# A nanobody against the UPF0122 protein Clos_1462

The starting design is a nanobody (VHH) that lies across the helices of the UPF0122 protein Clos_1462, from Eubacteriales, using all three CDR loops and part of its framework. The structures and effects described here are a structural model's predictions, plausible but untested by experiment.

Target sequence: MLQKTIEISVLYDYYNQLLTEKQSDIIDLYYNQDLSLGEIAEEFNISRQAVYDMLKRTEKLLYQYEEKLGFIELLKTKNQKISRILDRVIELENKLNLDSHEELQQKISEIKGELDHFLNT

Starting nanobody: QVQLVESGGGLVQPGGSLRLSCAASGFPIGDNLMIWVRQAPGKGPEWIAYIFFNVNRIRDDSTKGRFTISRDNAKNTLYLQMTSLKPEDTALYYCARLELLEGDGVYRGPGTQVTVSS

Folding the sequences together gives this model.
Amino acid sequence: MLQKTIEISVLYDYYNQLLTEKQSDIIDLYYNQDLSLGEIAEEFNISRQAVYDMLKRTEKLLYQYEEKLGFIELLKTKNQKISRILDRVIELENKLNLDSHEELQQKISEIKGELDHFLNT
Amino acid sequence: QVQLVESGGGLVQPGGSLRLSCAASGFPIGDNLMIWVRQAPGKGPEWIAYIFFNVNRIRDDSTKGRFTISRDNAKNTLYLQMTSLKPEDTALYYCARLELLEGDGVYRGPGTQVTVSS
């Protein structure tokens, strides 16, 4: 399925350092380089069935890494969290009296700038 | 509402180049998994490239150094630069947003035709 093929490639790019070299190579050859099971089997001098079995185990492992570690989910929610913090900093800045707290106002403005930069990069 | 509109396709001779564009509206492309897919006549869809946050990849069967994916977050536009085009690259090319690990999350554009022929 097209969606599964892309998902495995993305998971591989985020989690390949947690795989053995052989697991990593077989996933990359099949999903990213589009080699057939037979071509990979010849490359590693093993059966087509052994390649298929390793692919299926490694696919499952990649999904399990995201289930347990959640790096992709964290990336997707990070900007929302930072945006909420920026909103609170803006609210705090609006409540401060500018004449009474110039040094504090400058610090708040610097924090705003850093958060805004992070959201836009 | 989510919309994707591709452009930049056309008729080109073998060895030529094209740059495809995908203008997105209704969501920020920089926070989403964006992909290029092609579908040749009589064949199933074939993903070509993706970009997701700061990671991207060209699928190697389409590549030998010929295709590049990029985006411009300020213009909310995704690109596919194609060079050294071959007749085998003839296909309908479309961009899509894929909801990773969440099931029914594919939004695609209508596509732009690329025809490589003398």

Numbering runs sequentially along each chain and follows no antibody scheme. Residues belong to the binder unless marked as the target's.

Framework residues V37, P45 and W47 gather around target L2, while L33, I35, Y50 and L98 cover a hydrophobic strip at target I6 and V10. CDR2 sets F52 and F53 against the surface formed by target Y14, I72, L75 and K76, and extends R57 and R59 toward the acidic target residues D13, D28 and D34. CDR3 runs past target Q3 and E7, and D31 in CDR1 hydrogen-bonds to target N79.

## CDR2 and the surface around the aspartates

Trial 1 makes the change R59Q. The arginine forms a salt bridge with target D34, rests against target N32 and hydrogen-bonds to the backbone of target Y31. The change is predicted to weaken binding, so the starting design remains the current lead. Glutamine keeps everything except the salt bridge, which suggests that the charge is useful here.

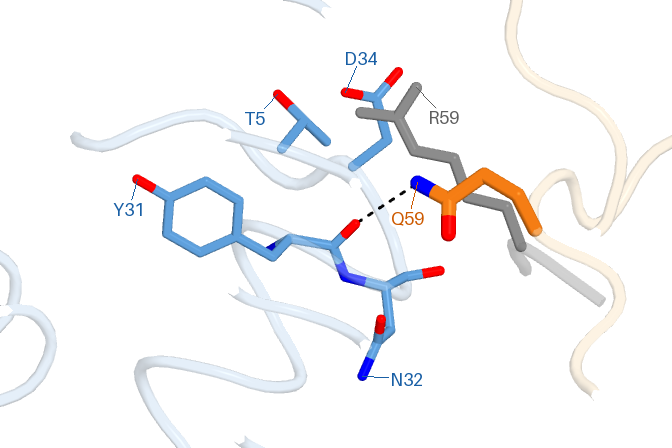
R59Q, with the old side chain in gray, the new one in orange, and target T5, Y31, N32 and D34 in blue. In every panel, a dashed line is a polar contact in that particular model; the discussion ignores those that don't recur across predictions.

In trial 2, N54S shortens a residue that only grazes target Y14. Predicted binding is essentially unchanged, and the change is not kept. Serine finds no lasting contact, but there was probably little to lose.

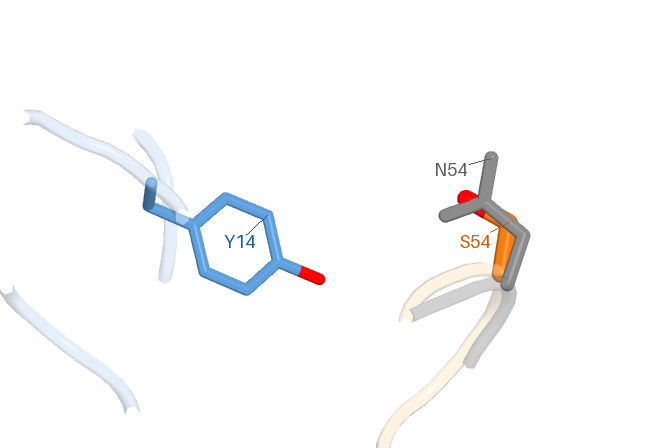
N54S beside target Y14.

Trial 3 combines F53W + R59Y + G103D. F53 lies against target L75 and K76, R59 engages target Y31, N32 and D34, and the backbone of G103 hydrogen-bonds to target Q3. The calculation strongly disfavors the set. The variant cannot be placed reliably on the target, so its contacts offer no explanation and no single change can be blamed.

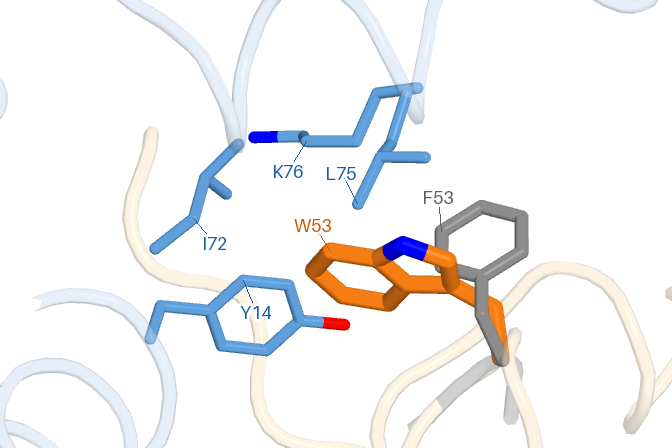
F53W, with the variant laid onto the earlier design's pose, near target Y14, I72, L75 and K76.

## The CDR1 edge and the CDR2 aromatics

Trial 4 introduces P28R where the proline has no stable contact with the target. This is predicted to improve binding, and the variant becomes the current lead. The arginine merely brushes target S83 and L86, too little to explain the gain. Removing proline's backbone constraint may help, as may a positive charge near target D87.

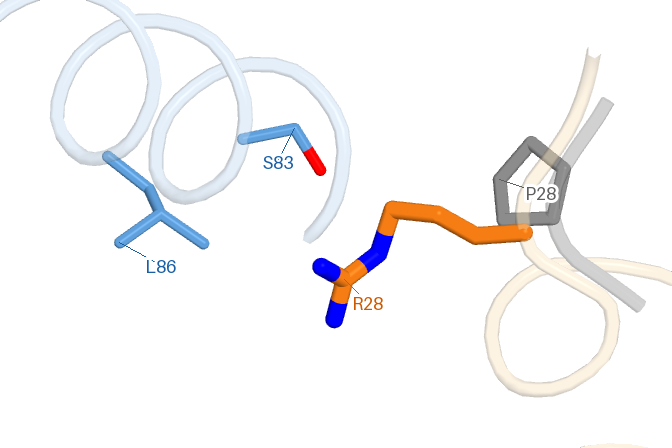
P28R beside target S83 and L86.

Trial 5 exchanges two rings with Y50H + F53W. Y50 touches target V10 and hydrogen-bonds to target D13, while F53 now lies along target L75, K76 and N79. The pair is predicted to impair binding and is dropped. Histidine keeps the tyrosine's partners and adds target S9, and tryptophan trades target K76 for target T121. Nearby, D31 loses its bond to target N79 and F52 leaves target V10, so the cost may come from unsettling the neighbors.

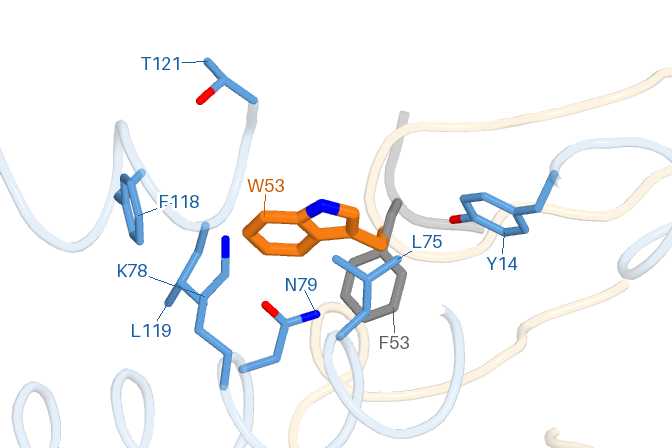
F53W among target Y14, L75, N79, L119 and T121.

Trial 6 tests G30H + Y50V + N54W. G30 and N54 lightly touch target N79 and Y14 respectively, and Y50 engages target V10 and D13. Binding is predicted to weaken sharply, and the current lead stands. No reliable bound arrangement emerges. Valine cannot supply tyrosine's hydrogen bond, but the bulk added at the other two sites could equally be responsible.

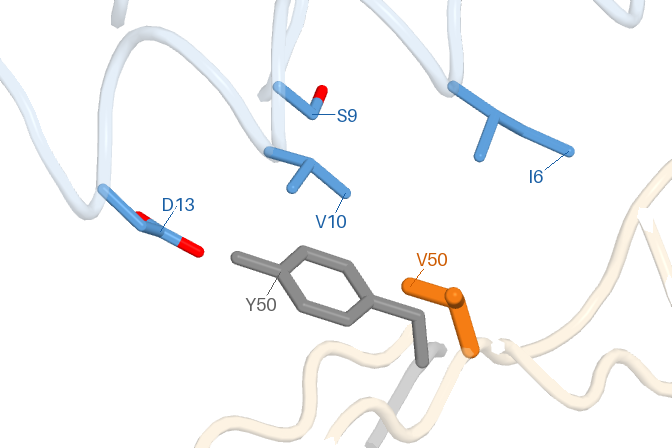
Y50V near target I6, S9, V10 and D13.

## CDR3 on the first helix, with its neighboring loops

Trial 7 brings L98V + E102V. L98 sits against target Q3 and I6. E102, which began near target E73 and K76, has no persistent partner in the current lead. The calculation favors the pair, and both changes are carried forward. V98 makes only faint contact, but the backbones of V102 and G105 now hydrogen-bond to target Q3. W47 also gains a hydrogen bond to target T5, and Y50 reaches target I6. A smaller side chain and one less negative charge may together let the binder settle better on this helix.

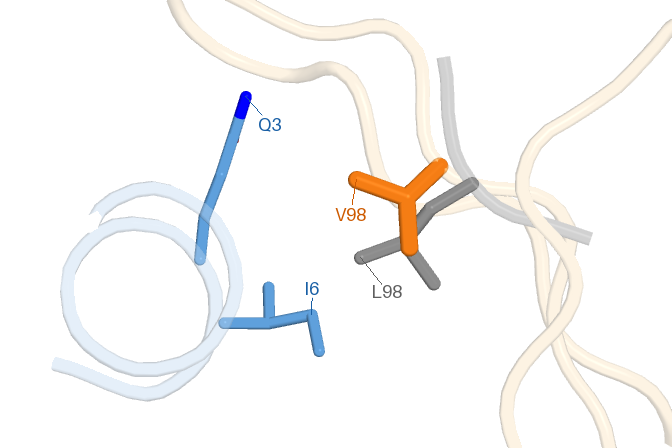
L98V beside target Q3 and I6.

Trial 8 alters every CDR with G30R + F52L + L101F. G30 skims target N79, F52 covers target V10, Y14 and I72, and L101 touches target Y63 while its backbone bonds to target E7. The combination is predicted to strengthen binding and becomes the current lead.

R30 forms a salt bridge with target D87 and hydrogen bonds with target N79 and S83. F101 keeps the backbone bond and spreads over target E7, L11, Y63 and E66. L52 retains only target Y14, through packing and an existing backbone hydrogen bond. The arginine's reach to a polar, acidic stretch of helix is a plausible source of the gain, although this trial cannot separate the three changes.

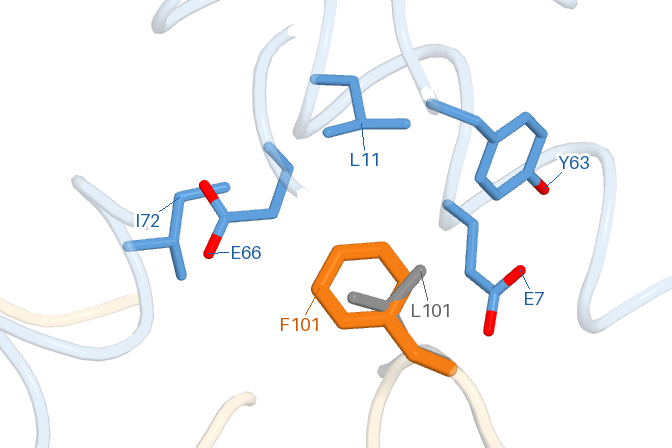
L101F among target E7, L11, Y63, E66 and I72.

## Charged and nonpolar contacts across the loops

Trial 9 makes L52V + R57G. L52 rests on target Y14, and R57 forms salt bridges with target D13 and D28 while leaning on target N32. The pair is predicted to impair binding severely and is discarded. Valine scarcely reaches target Y14, and glycine only grazes target D13. Losing the salt bridges is a likely cost, though the backbone bond at position 52 disappears too.

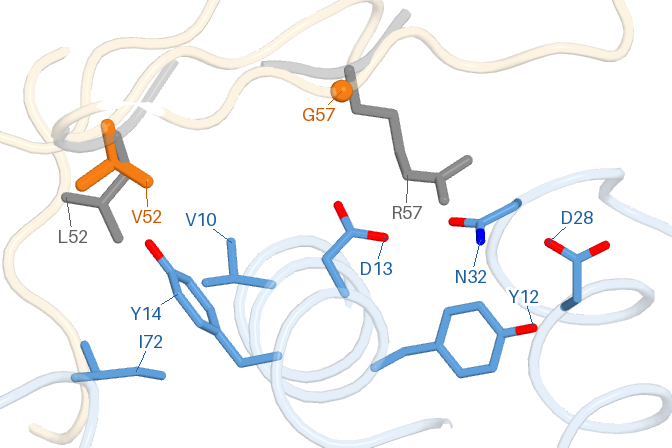
R57G and L52V near target V10, D13, Y14, D28 and N32.

In trial 10, the changes are R28N + F53Y. By now R28 touches target S83 and pairs with target D87, while F53 lies along target L75, K76 and N79. The calculation shows no clear preference, so the current lead stays. N28 loses contact, and tyrosine keeps the phenylalanine's partners. With R30 also serving target D87, the charge at position 28 may be dispensable.

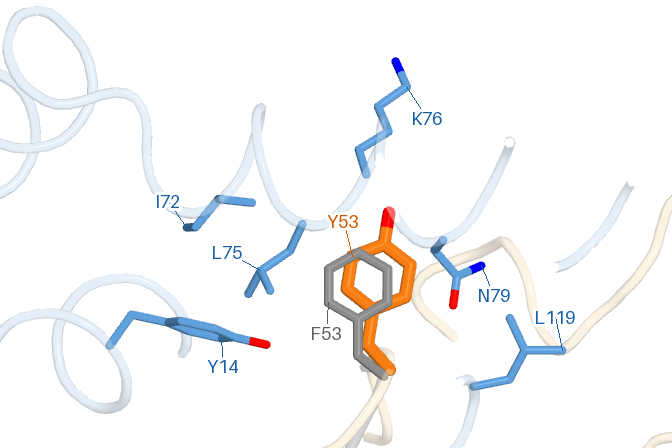
F53Y among target Y14, I72, L75, K76, N79 and L119.

Trial 11 applies L52I + R57N to the leucine on target Y14 and the arginine between target D13 and D28. It is strongly disfavored by the calculation. Isoleucine hardly touches target Y14, and asparagine hydrogen-bonds to target D13 without reaching target D28. A short, neutral side chain probably cannot satisfy both carboxylates. However, isoleucine branches close to the backbone, as valine does, and that shape may also fit position 52 poorly.

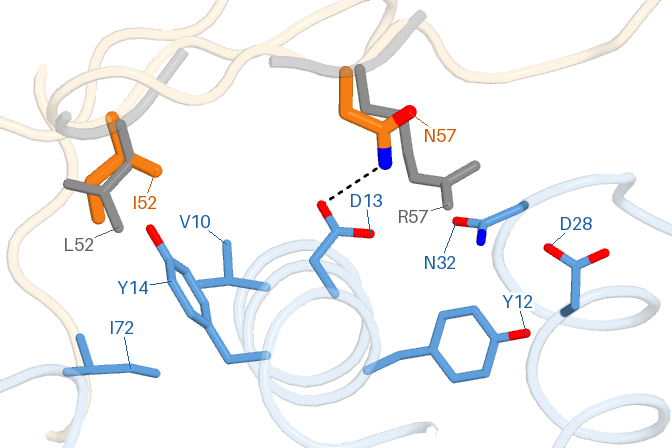
R57N and L52I near target V10, D13, Y14, D28 and N32.

Trial 12 tests N54S + F101L. N54 now hydrogen-bonds to the backbone of target T121, and F101 covers target E7, L11, Y63 and E66. Predicted binding holds level, and neither change is adopted. Serine loses its bond, while leucine keeps target Y63 and E66 and the backbone bond to target E7. The aromatic ring therefore seems optional.

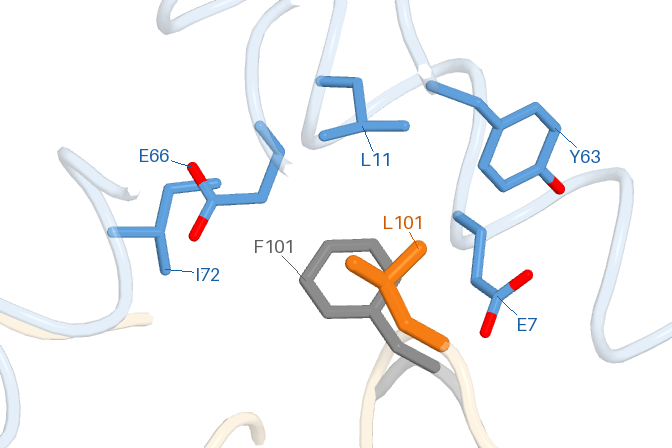
F101L among target E7, L11, Y63, E66 and I72.

## The surface from target Y14 to target S83

Trial 13 combines D31L + F53Y + V106I. D31 hydrogen-bonds to target N79 and S83 and touches target Q80. F53 lies on target L75, K76 and N79, and V106 meets target Q3. The set is neither favored nor disfavored by the calculation and is left behind. L31 lies against target N79 and S83, Y53 loses target K76, and I106 adds target L2. New packing may offset the lost hydrogen bonds.

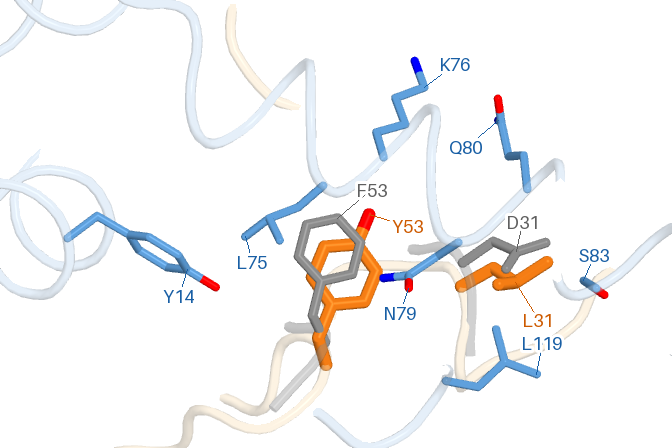
F53Y and D31L near target L75, K76, N79, Q80 and S83.

Trial 14 makes F53W alone, enlarging the ring against target L75, K76 and N79. No appreciable effect on binding is predicted, and F53 stays. Tryptophan adds target Y14 and I72, but CDR1 gives up some contacts, perhaps cancelling the benefit. This tolerance casts suspicion on Y50H in trial 5, although that trial began from a different lead.

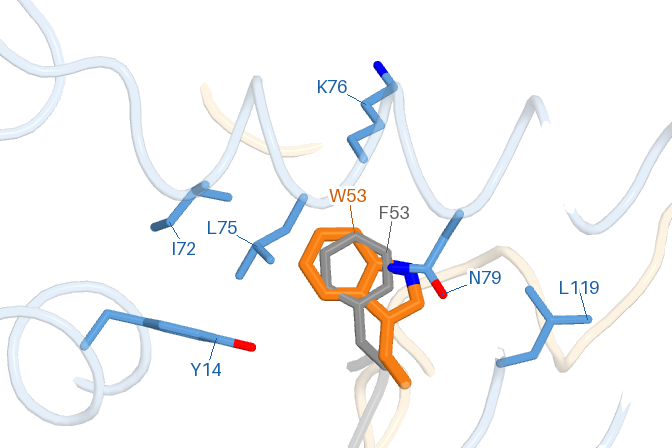
F53W among target Y14, I72, L75, K76, N79 and L119.

In trial 15, D31N removes the charge from the residue facing target N79, Q80 and S83. The calculation rates it about equal to the current lead, which is retained. Asparagine keeps only a hydrogen bond to target S83, suggesting that the aspartate's other contacts add little overall.

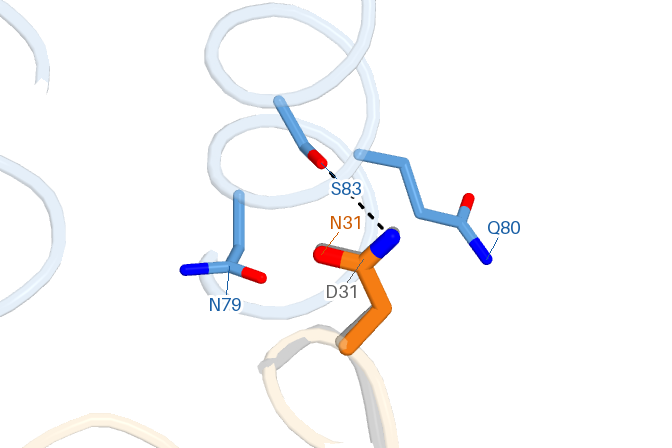
D31N beside target N79, Q80 and S83.

Trial 16 pairs V55W + E99Q. V55 rests on target Y14, and the backbone of E99 bonds to target Q3. Predicted binding is much the same, so neither is kept. Tryptophan only skims target D13 and Y14, apparently finding no pocket for its bulk. Glutamine preserves the backbone bond, which needs no side-chain charge.

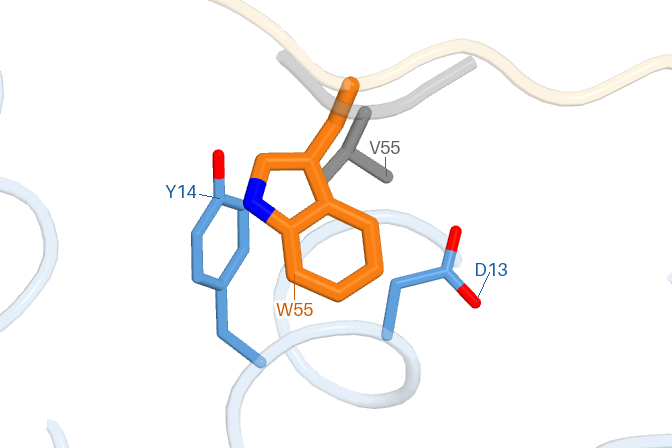
V55W beside target D13 and Y14.

## The acidic patches and target Q3

Trial 17 makes R30L + N54H + R59Y. R30 engages target N79, S83 and D87, and N54 bonds to the backbone of target T121. R59 contacts target Y31 and N32, though no longer target D34. A large loss of binding is predicted, and the set is rejected. L30 touches only target N79, H54 has no stable partner, and Y59 keeps only target N32. I35 and V37 also lose their hold on target I6 and L2. Since position 54 has tolerated serine, the lost polar contacts of the arginines are the likelier cause, but neither is isolated here.

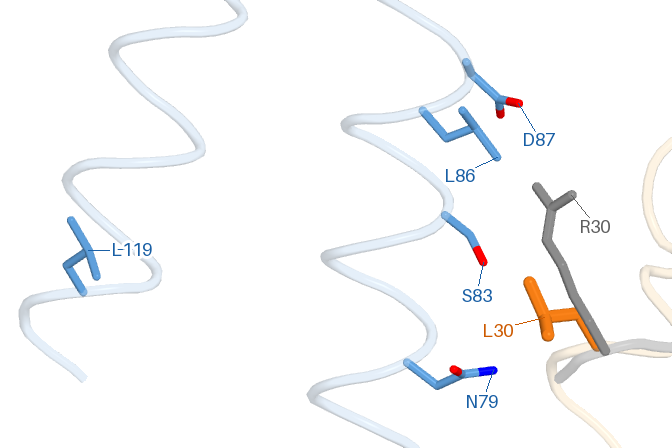
R30L near target N79, S83, L86, D87 and L119.

Trial 18 introduces R57H + G105L. R57 bridges target D13 and D28, and the backbone of G105 bonds to target Q3. The calculation disfavors the pair, leaving the current lead in place. Histidine touches and hydrogen-bonds to target D13 but forms neither salt bridge. Positions 102 and 105 lose their backbone bonds to target Q3, while G103 gains one. Both the missing charge and a rearranged CDR3 may contribute.

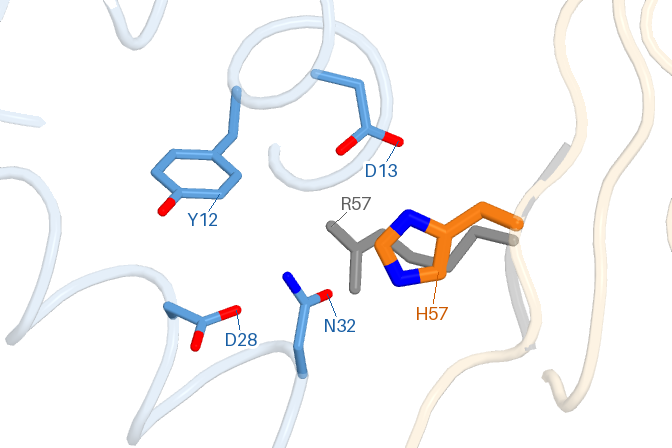
R57H near target Y12, D13, D28 and N32.

Trial 19 places V102R at a residue whose backbone bonds to target Q3. Binding is predicted to stay about the same, and valine is retained. Arginine makes the same bond, consistent with a position that works mainly through its backbone.

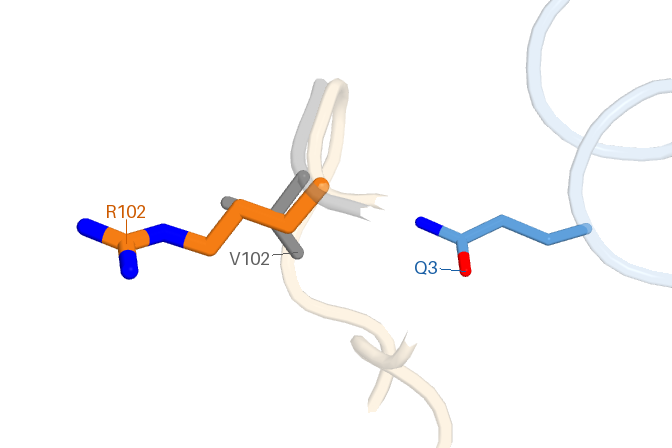
V102R beside target Q3.

## The whole interface

The best design comes from trial 8 and carries P28R + G30R + F52L + L98V + L101F + E102V. The calculation favors it strongly over the start, and its interface is predicted with confidence.

Final nanobody: QVQLVESGGGLVQPGGSLRLSCAASGFRIRDNLMIWVRQAPGKGPEWIAYILFNVNRIRDDSTKGRFTISRDNAKNTLYLQMTSLKPEDTALYYCARVELFVGDGVYRGPGTQVTVSS

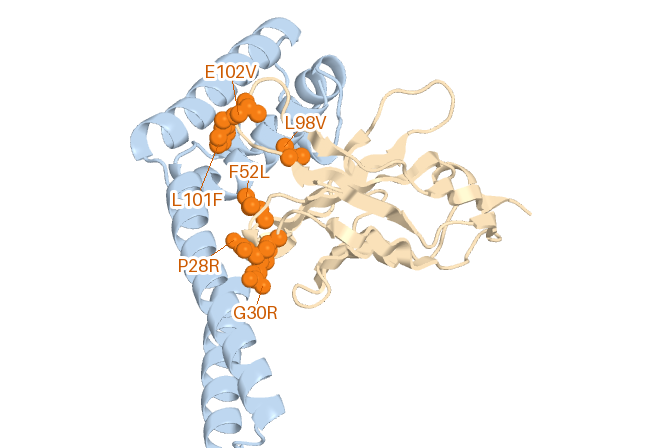
The final complex, with the target in pale blue, the binder in pale orange, and side chains that differ from the start as orange spheres.

The predictions favor a hydrophobic center flanked by long, positively charged side chains. R57 pairs with target D13 and D28, R30 reaches target S83 and D87, and R59 holds the backbone of target Y31. Every variant that replaces one of these arginines is disfavored, although only position 59 is tested alone.

In the center, L33, I35, V37, W47 and Y50 cover target L2, I6 and V10. Of these, only Y50 is varied, and tyrosine, which offers both a ring and a hydrogen bond to target D13, appears preferable to histidine or valine. Leucine suits position 52 against target Y14. Position 53 accepts phenylalanine, tyrosine or tryptophan, and position 101 accepts leucine or phenylalanine. CDR3 holds target Q3 largely through its backbone, an arrangement modelled with valine at 98 and glycine at 105.

Positions 28, 31, 54, 55, 99, 102 and 106 tolerate some variation in the best design without further predicted gain. The predictions argue against short or neutral replacements for the arginines at 30, 57 and 59 and, less certainly, against valine or isoleucine at 52 and a bulky side chain at 105.